A tyrosine on a loop marked one edge of the site considered here, on an anti-sigma factor antagonist from Dactylosporangium. Beside it, helical segments presented small and aliphatic side chains, bordered by arginine and lysine. Nothing here rests on a binding measurement, since structures and outcomes alike were computed.

The target had the sequence: MNSDRRSGSGLTITAAAGPGGVVLVASGALDYHSSEHFAAAVNEAFADGAAELVAELSALSYCDSSGVAALVRAHKQAMREGRRFVVRNPDTTLSRVLALTGLDSVLTIEH

The starting binder, a nanobody of 125 residues, was: QVQLVESGGGVVQPGRSLRLSCAASGSIDNFFLMGWYRQAPGKQRELVASILIVVVFINYADSVKGRFTISRDNSKNTMYLQMNSLKPEDTAVYYCYALEFSSQGFRMGEPEPYWGQGTQVTVSS

The predicted pose of the binder on its target:
């Protein structure tokens, strides 16, 4: 038992400048409990005028179906607003889910 | 535990239509994703269409876009694939598949889809 951690309880987002806009470095869990936190960070970046938003997932330890839905919502928002949304460094498991869903042909995915 | 049963396959002439059904043994509201794959002789399975239930996001393979339509009837726990303007290249065994919503998330090697038995579609002149 680890008293300092809770399953599904935490997403940490650190914003950094990127070449085309903002990089959101996500660590922890992207799930049902954190999807609104992710959505708020996306909204803030686009409201601040970012032309491109990168979701950097190399530090993400957990993602569920709500997390995948959050990525899709960010993509749809970017399309509506004429912005670019990039998913960067999904792990092997998330990459497999994106392939099974066909989202790997819809989302912009980089490594 | 979940069973998926396809039906509606057959032999049709080019330009005709077929409607495939995928009946689930449980509520389809429990699925994160449902969809259709197909496998032609000597080829690997390829995605035809999928629907992400939670966000209502539909994806089609480029080769079927504009000709095929995926839909569902929750009261019957059934997903459909309407296939119009069929071509010989659409000849394949069509499989429905589903990914169940998991409270434990996606971990190494998960999730694994449920697959139906397949239904043959043959388009020939």

Residues are numbered sequentially along each chain, not by an antibody scheme. In the starting model, the binder's CDR1 touched target Ser65, Val68 and Thr101, CDR2 covered the surface around target Val72 and Leu103, and CDR3 ran from target Tyr62 to Leu100. In each round, a script mutated the best binder so far, termed the incumbent.

In the first round, the binder with S50Q and F106H was predicted to be a weaker hit than the starting design. Binder Ser50 had hydrogen-bonded to the backbone of target Thr101, while binder Phe106 had lain across target Cys63, Asp64, Ser65, Val68 and Val97. The variant could not be placed reliably. Either a longer side chain at 50 or a more polar ring at 106 could have been responsible.

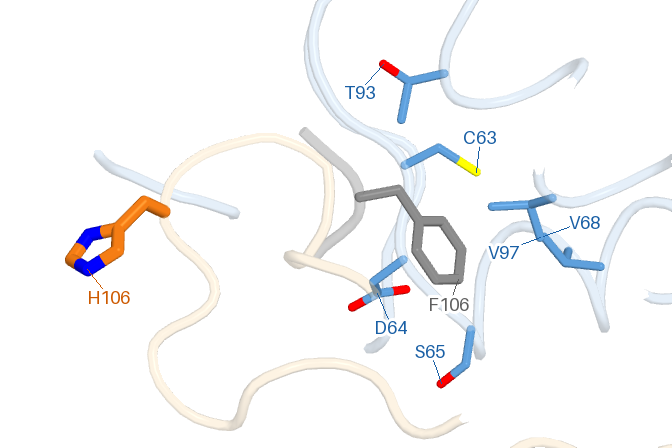
F106H, with the variant laid onto the earlier pose near target Cys63, Ser65, Val68 and Val97; in all close-ups the old side chain is gray, the new one orange and the target blue. Here and below, any dashes link polar atoms that lie close in one sampled model; the text counts only contacts that most of the models share.

Round two introduced V55Q and M108T, and the binder was expected to bind about as readily as before. Gln55 kept the valine's contact with target Ala69 but not with Arg73, and Thr108 gave up a marginal contact with target Thr93. Binder Pro113 also left target Leu100. These contacts appeared dispensable, but with no gain the incumbent stayed.

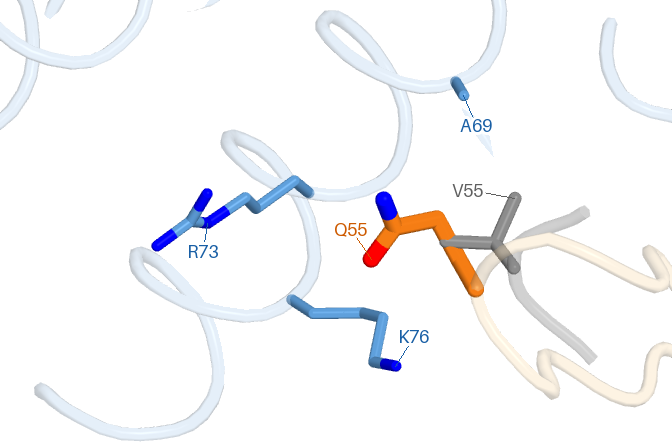
V55Q beside target Ala69, Arg73 and Lys76.

The F101M variant of round three was modelled as engaging the target about as strongly as the incumbent did. The phenylalanine had rested against target Ser65, which methionine only grazed, and the backbone of binder residues 103 to 105 lost its hydrogen bonds to target Tyr62. Neither loss seemed to matter much here, and the starting design was retained.

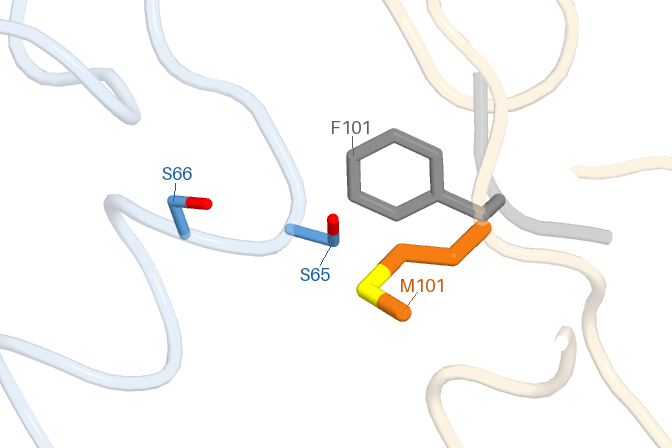
F101M beside target Ser65 and Ser66.

In round four, V54D with F106G left the predicted hold neither tighter nor looser. Glycine surrendered the ring's broad contact and the backbone hydrogen bond to target Cys63. However, Asp54 formed a hydrogen bond to target Ser65, while binder Phe101 reached target Val97 and binder Met108 reached Cys63. These gains may have offset the loss. Neither mutation was kept.

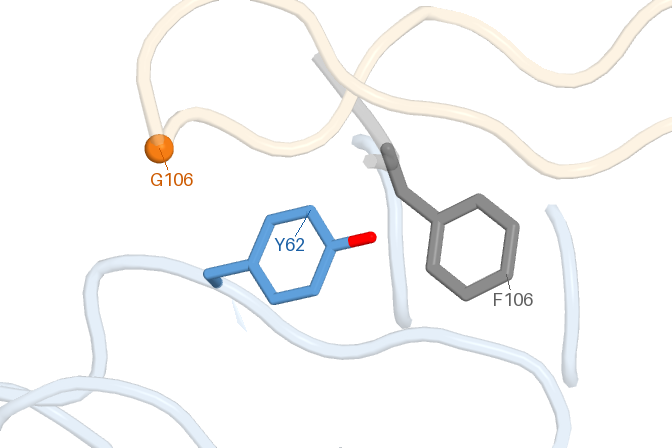
F106G near target Tyr62, with the old binder laid onto the new pose.

With F32L and L52F in place in round five, the binder was predicted to bind better. Leu32 in CDR1 kept target Ser65 but released Val68. In CDR2, where Leu52 had met only target Leu103, Phe52 also reached Val72 and Thr101, plausibly filling this largely nonpolar surface more completely. Backbone hydrogen bonds appeared from binder Val56 to target Lys76 and from binder Ser102 to target Ser65, while those of binder Ser50 and Asn59 disappeared. The credit could not be divided, and the double mutant became the incumbent.

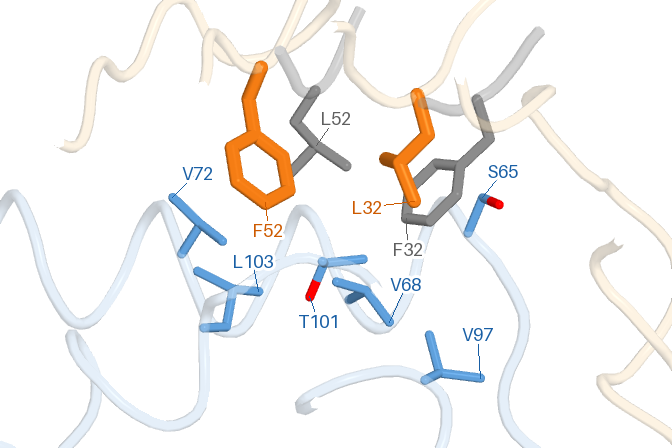
F32L and L52F among target Ser65, Val68, Val72, Thr101 and Leu103.

The binder with F57R and G105A, in round six, was a far weaker predicted hit, and was discarded. Binder Phe57 had covered target Val72, His75, Lys76 and Val106, and the backbone of binder Gly105 had bonded to target Tyr62. No dependable complex emerged. Arginine would bring positive charge near target Lys76, and alanine might restrict the CDR3 turn; either could have contributed.

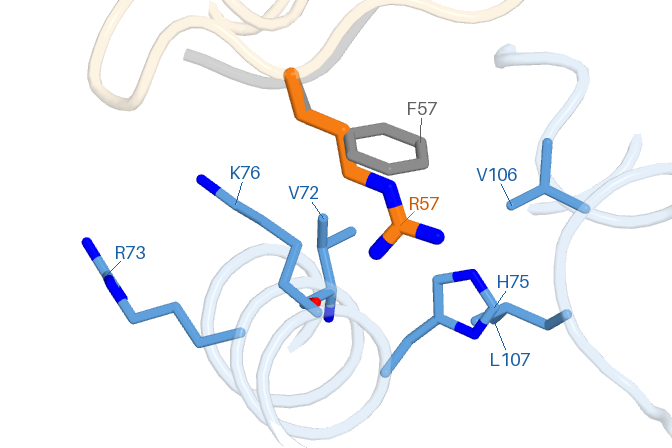
F57R, with the variant laid onto the earlier pose near target Val72, His75, Lys76 and Val106.

After S102Q and P111K in round seven, the binder was expected to bind much less readily. Binder Ser102 had made backbone hydrogen bonds with target Ser65, and binder Pro111 had brushed target Arg96, Val97 and Leu100. The variant's position was uncertain, so crowding at 102, loss of proline's rigidity and repulsion from target Arg96 remained only possibilities. The incumbent stood.

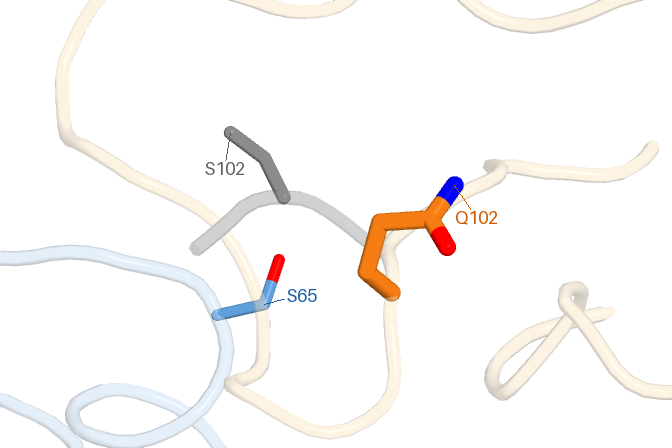
S102Q, with the variant laid onto the earlier pose beside target Ser65.

Round eight returned to F101M, and this variant was predicted to engage the target far less strongly than the incumbent. Binder Phe101 had been lying against target Ser65 and Ser66, and with methionine no convincing arrangement was found. Since the same mutation had been neutral in round three, the changes at 32 and 52 had apparently made the binder dependent on this ring, which was retained.

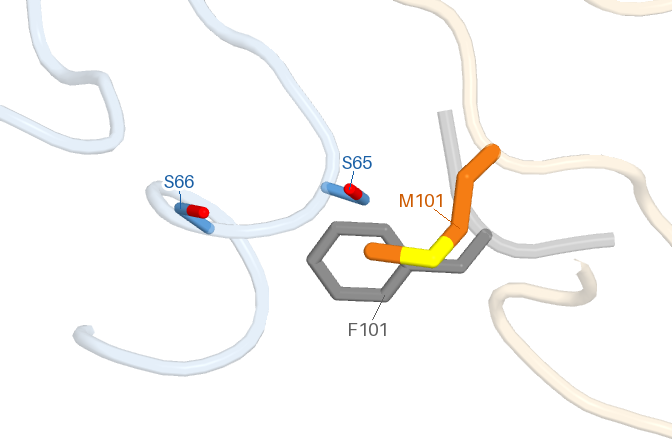
F101M near target Ser65 and Ser66.

The mutation in round nine was L33N, and the computed hold became tighter. Asparagine touched target Thr101 just as leucine had, but its surroundings changed. Binder Ser50 and Asn59 recovered their hydrogen bonds to the backbone of target Thr101 and Gly102, and framework Tyr37 of the binder met target Leu100. A compact polar residue may have let the binder settle closer to this helix end, where backbone groups are typically available for bonding. L33N was carried forward.

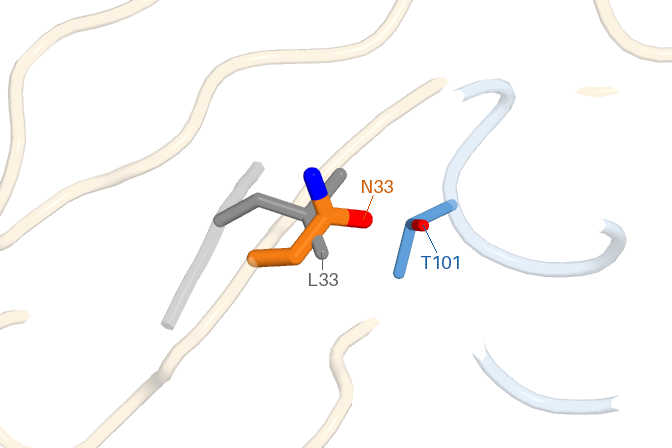
L33N beside target Thr101.

With N33L and Q104W in round ten, the binder was predicted to bind far worse, and both were dropped. The mutated positions had contacted target Thr101 and Tyr62, respectively, and the variant had no trustworthy placement. Restoring leucine undid the preceding gain, but leucine had previously supported a complex, suggesting that the bulky tryptophan added a penalty of its own.

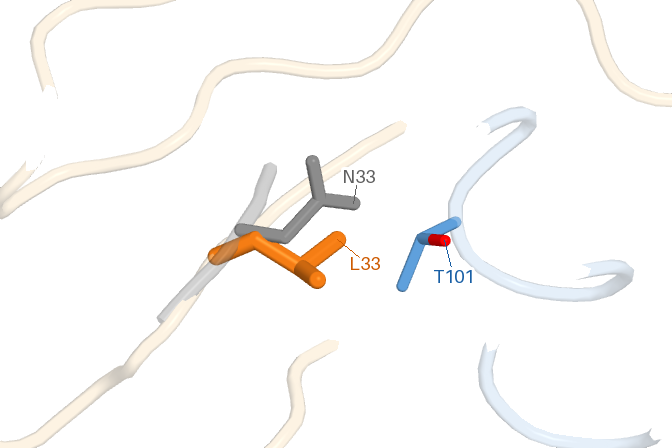
N33L beside target Thr101.

In round eleven, the binder with G109P and P113V was a stronger predicted hit and became the incumbent. Binder Gly109 had only skimmed target Arg96, whereas Pro109 sat against target Tyr62 and Asp64. Val113 touched target Leu100 more lightly than the proline had. Elsewhere, binder Phe101 reached target Cys63 and binder Val54 gained target Ala69 and a backbone hydrogen bond to Arg73, although binder Phe52 lost target Val72. Proline at 109 may have stiffened CDR3 while offering a nonpolar face to the tyrosine, but neither mutation was tested alone.

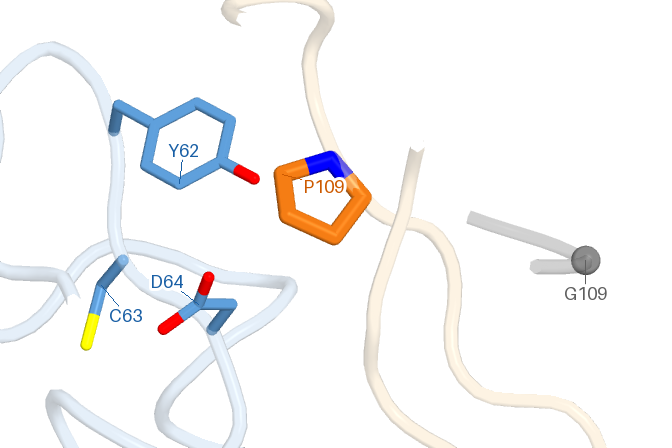
G109P near target Tyr62, Cys63 and Asp64, with the old binder laid onto the new pose.

Given F52S in round twelve, the binder was expected to bind much less readily. Binder Phe52 had covered target Thr101 and Leu103, and with serine the complex could not be modelled with confidence. As leucine had also supported an interface, the position probably needed nonpolar bulk. Phenylalanine stayed.

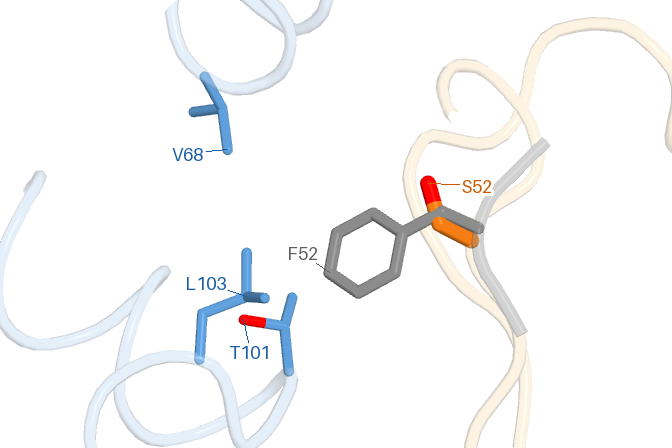
F52S near target Val68, Thr101 and Leu103.

The N33R variant of round thirteen was predicted to engage the target far less strongly than the incumbent. Where asparagine had fitted against target Thr101, arginine yielded no reliable complex and was rejected. Both leucine and asparagine had been accommodated, so excess length or charge was the likely difficulty.

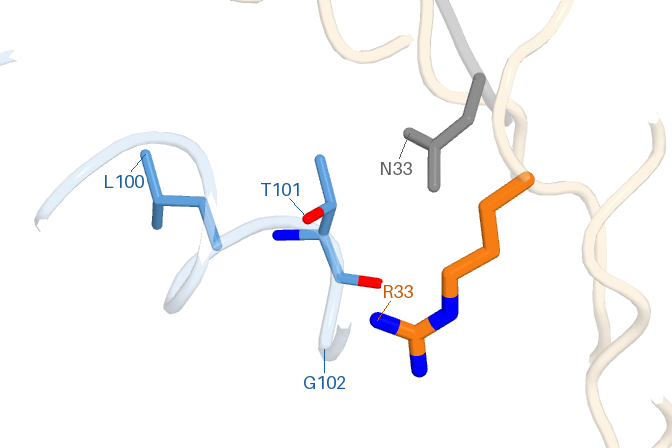
N33R near target Leu100, Thr101 and Gly102.

In round fourteen, F106M left the computed hold essentially unchanged and was not adopted. Binder Phe106, so prominent at the start, no longer had a lasting contact, and methionine merely brushed target Asp4. Binder Ser103 lost a hydrogen bond to target Tyr62 at no evident cost. Position 106 had apparently become peripheral.

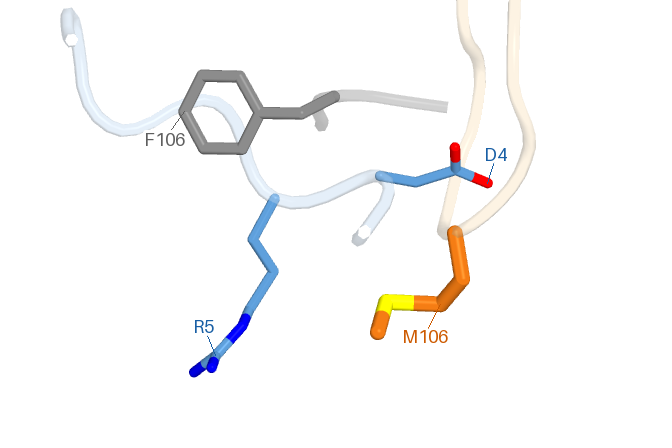
F106M near target Asp4 and Arg5, with the old binder laid onto the new pose.

With F57W and Y97R in round fifteen, the binder was predicted to bind far worse. Trp57 kept target Val72, Lys76 and Val106 but exchanged Leu103 for His75, and Arg97 gained a hydrogen bond to the backbone of target Leu100. Meanwhile, binder Tyr37 and Ser50 lost their bonds to the backbone of target Leu100 and Thr101, and binder Val54 lost its bond to target Arg73. Either larger side chain might have disturbed the fit, and neither was kept.

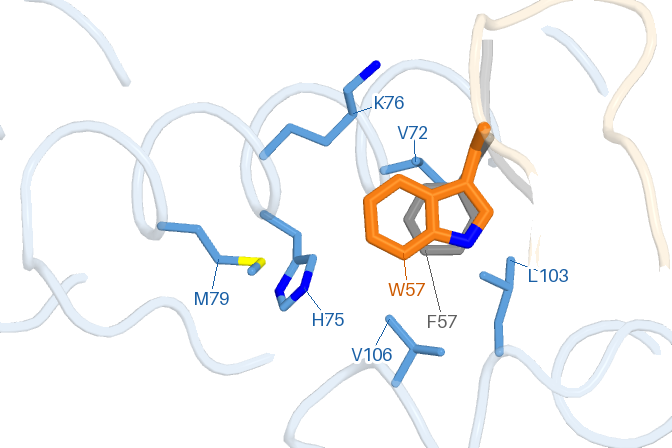
F57W among target Val72, His75, Lys76, Leu103 and Val106.

The binder with D29S and V56D, in round sixteen, was a comparable predicted hit to the incumbent, which remained. Binder position 29 stayed clear of the target. Asp56 preserved the hydrogen bond to target Lys76, as might be expected of a bond made through the binder's backbone, and no salt bridge appeared. Binder Tyr97 and Trp115 gained target Leu100, perhaps balancing contacts lost by binder Val54 and Phe101.

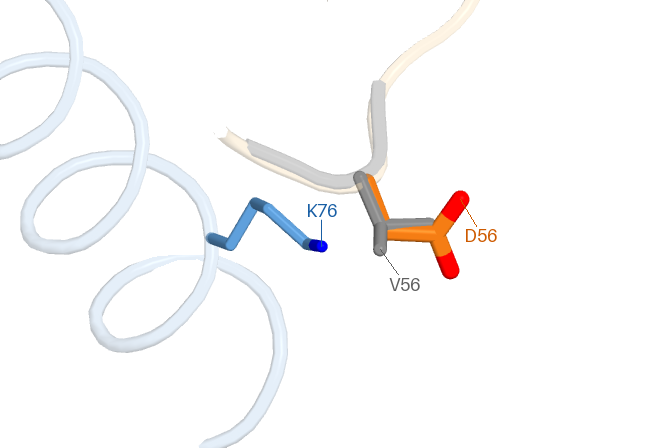
V56D beside target Lys76.

After L32Y in round seventeen, the binder was expected to bind much less readily, and leucine was retained. Binder Leu32 had by then regained target Val68 alongside Ser65, but tyrosine kept only Ser65. Binder Phe101 lost its backbone bond to that serine, and binder Val54 lost target Ala69 and Arg73. Phenylalanine had occupied position 32 at the start, so the hydroxyl, or a ring in the rearranged interface, may have been the obstacle.

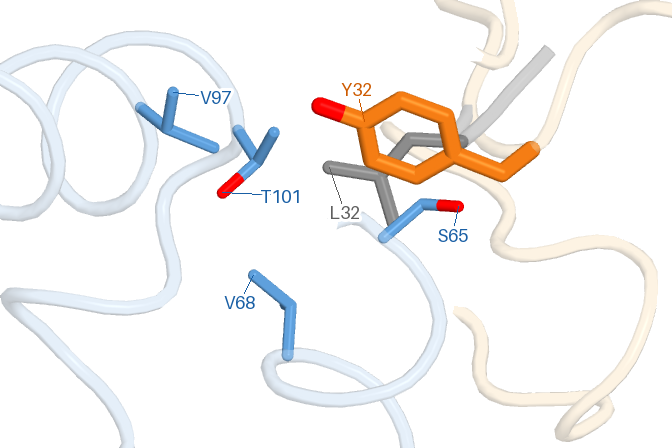
L32Y among target Ser65, Val68, Val97 and Thr101.

The F101V variant of round eighteen was modelled as engaging the target far less strongly than the incumbent, and was set aside. Binder Phe101 had come to span target Cys63, Asp64, Val68, Thr93 and Val97, with a backbone hydrogen bond to Ser65. Valine retained only Asp64 and Val97, and was probably too short to bridge the loop and the helices.

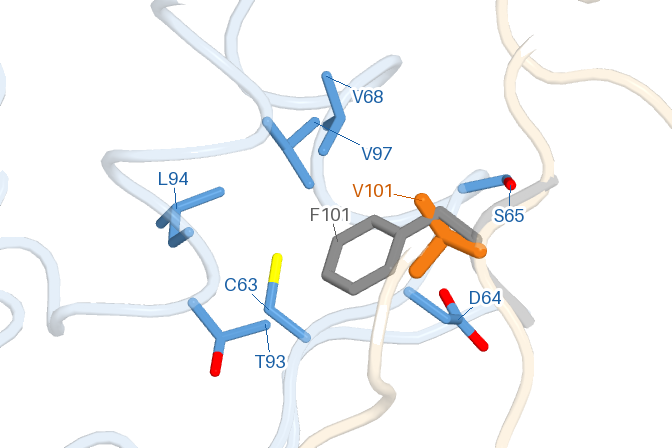
F101V among target Cys63, Asp64, Ser65, Val68, Thr93 and Val97.

The best design overall was therefore that of round eleven, carrying F32L, L33N, L52F, G109P and P113V. It had a confidently modelled interface and was predicted to bind far better than the starting nanobody.

Its sequence was: QVQLVESGGGVVQPGRSLRLSCAASGSIDNFLNMGWYRQAPGKQRELVASIFIVVVFINYADSVKGRFTISRDNSKNTMYLQMNSLKPEDTAVYYCYALEFSSQGFRMPEPEVYWGQGTQVTVSS

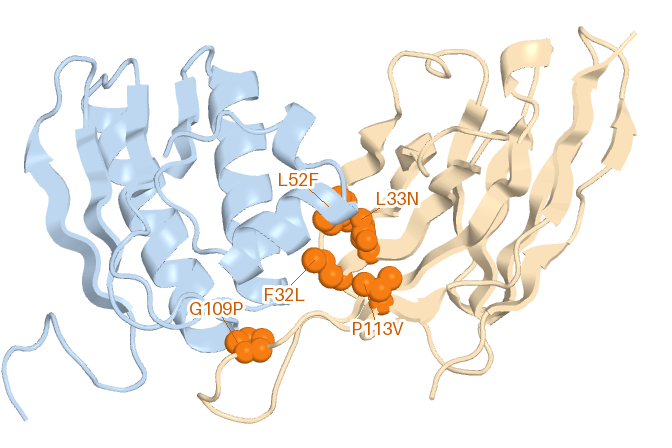
The whole final complex, with the target pale blue, the binder pale orange and the side chains that differ from the start as orange spheres.

Taken together, the predictions favored a binder with aromatic rings over the target's nonpolar patches: Phe101 between target Cys63, Val68 and Val97, Phe52 on target Thr101 and Leu103, and, less cleanly tested, Phe57 on target Val72 and Val106. Between these, they favored leucine at binder position 32 and a compact asparagine at 33, with binder Tyr37, Ser50 and Asn59 bonding to the target backbone from Leu100 to Gly102. Proline at binder 109, against target Tyr62, was favored together with valine at 113, while binder positions 29, 55, 56, 106 and 108 tolerated change in the backgrounds tried. Once the interface had taken this form, the predictions argued against serine at 52, methionine or valine at 101, tyrosine at 32 and arginine at 33.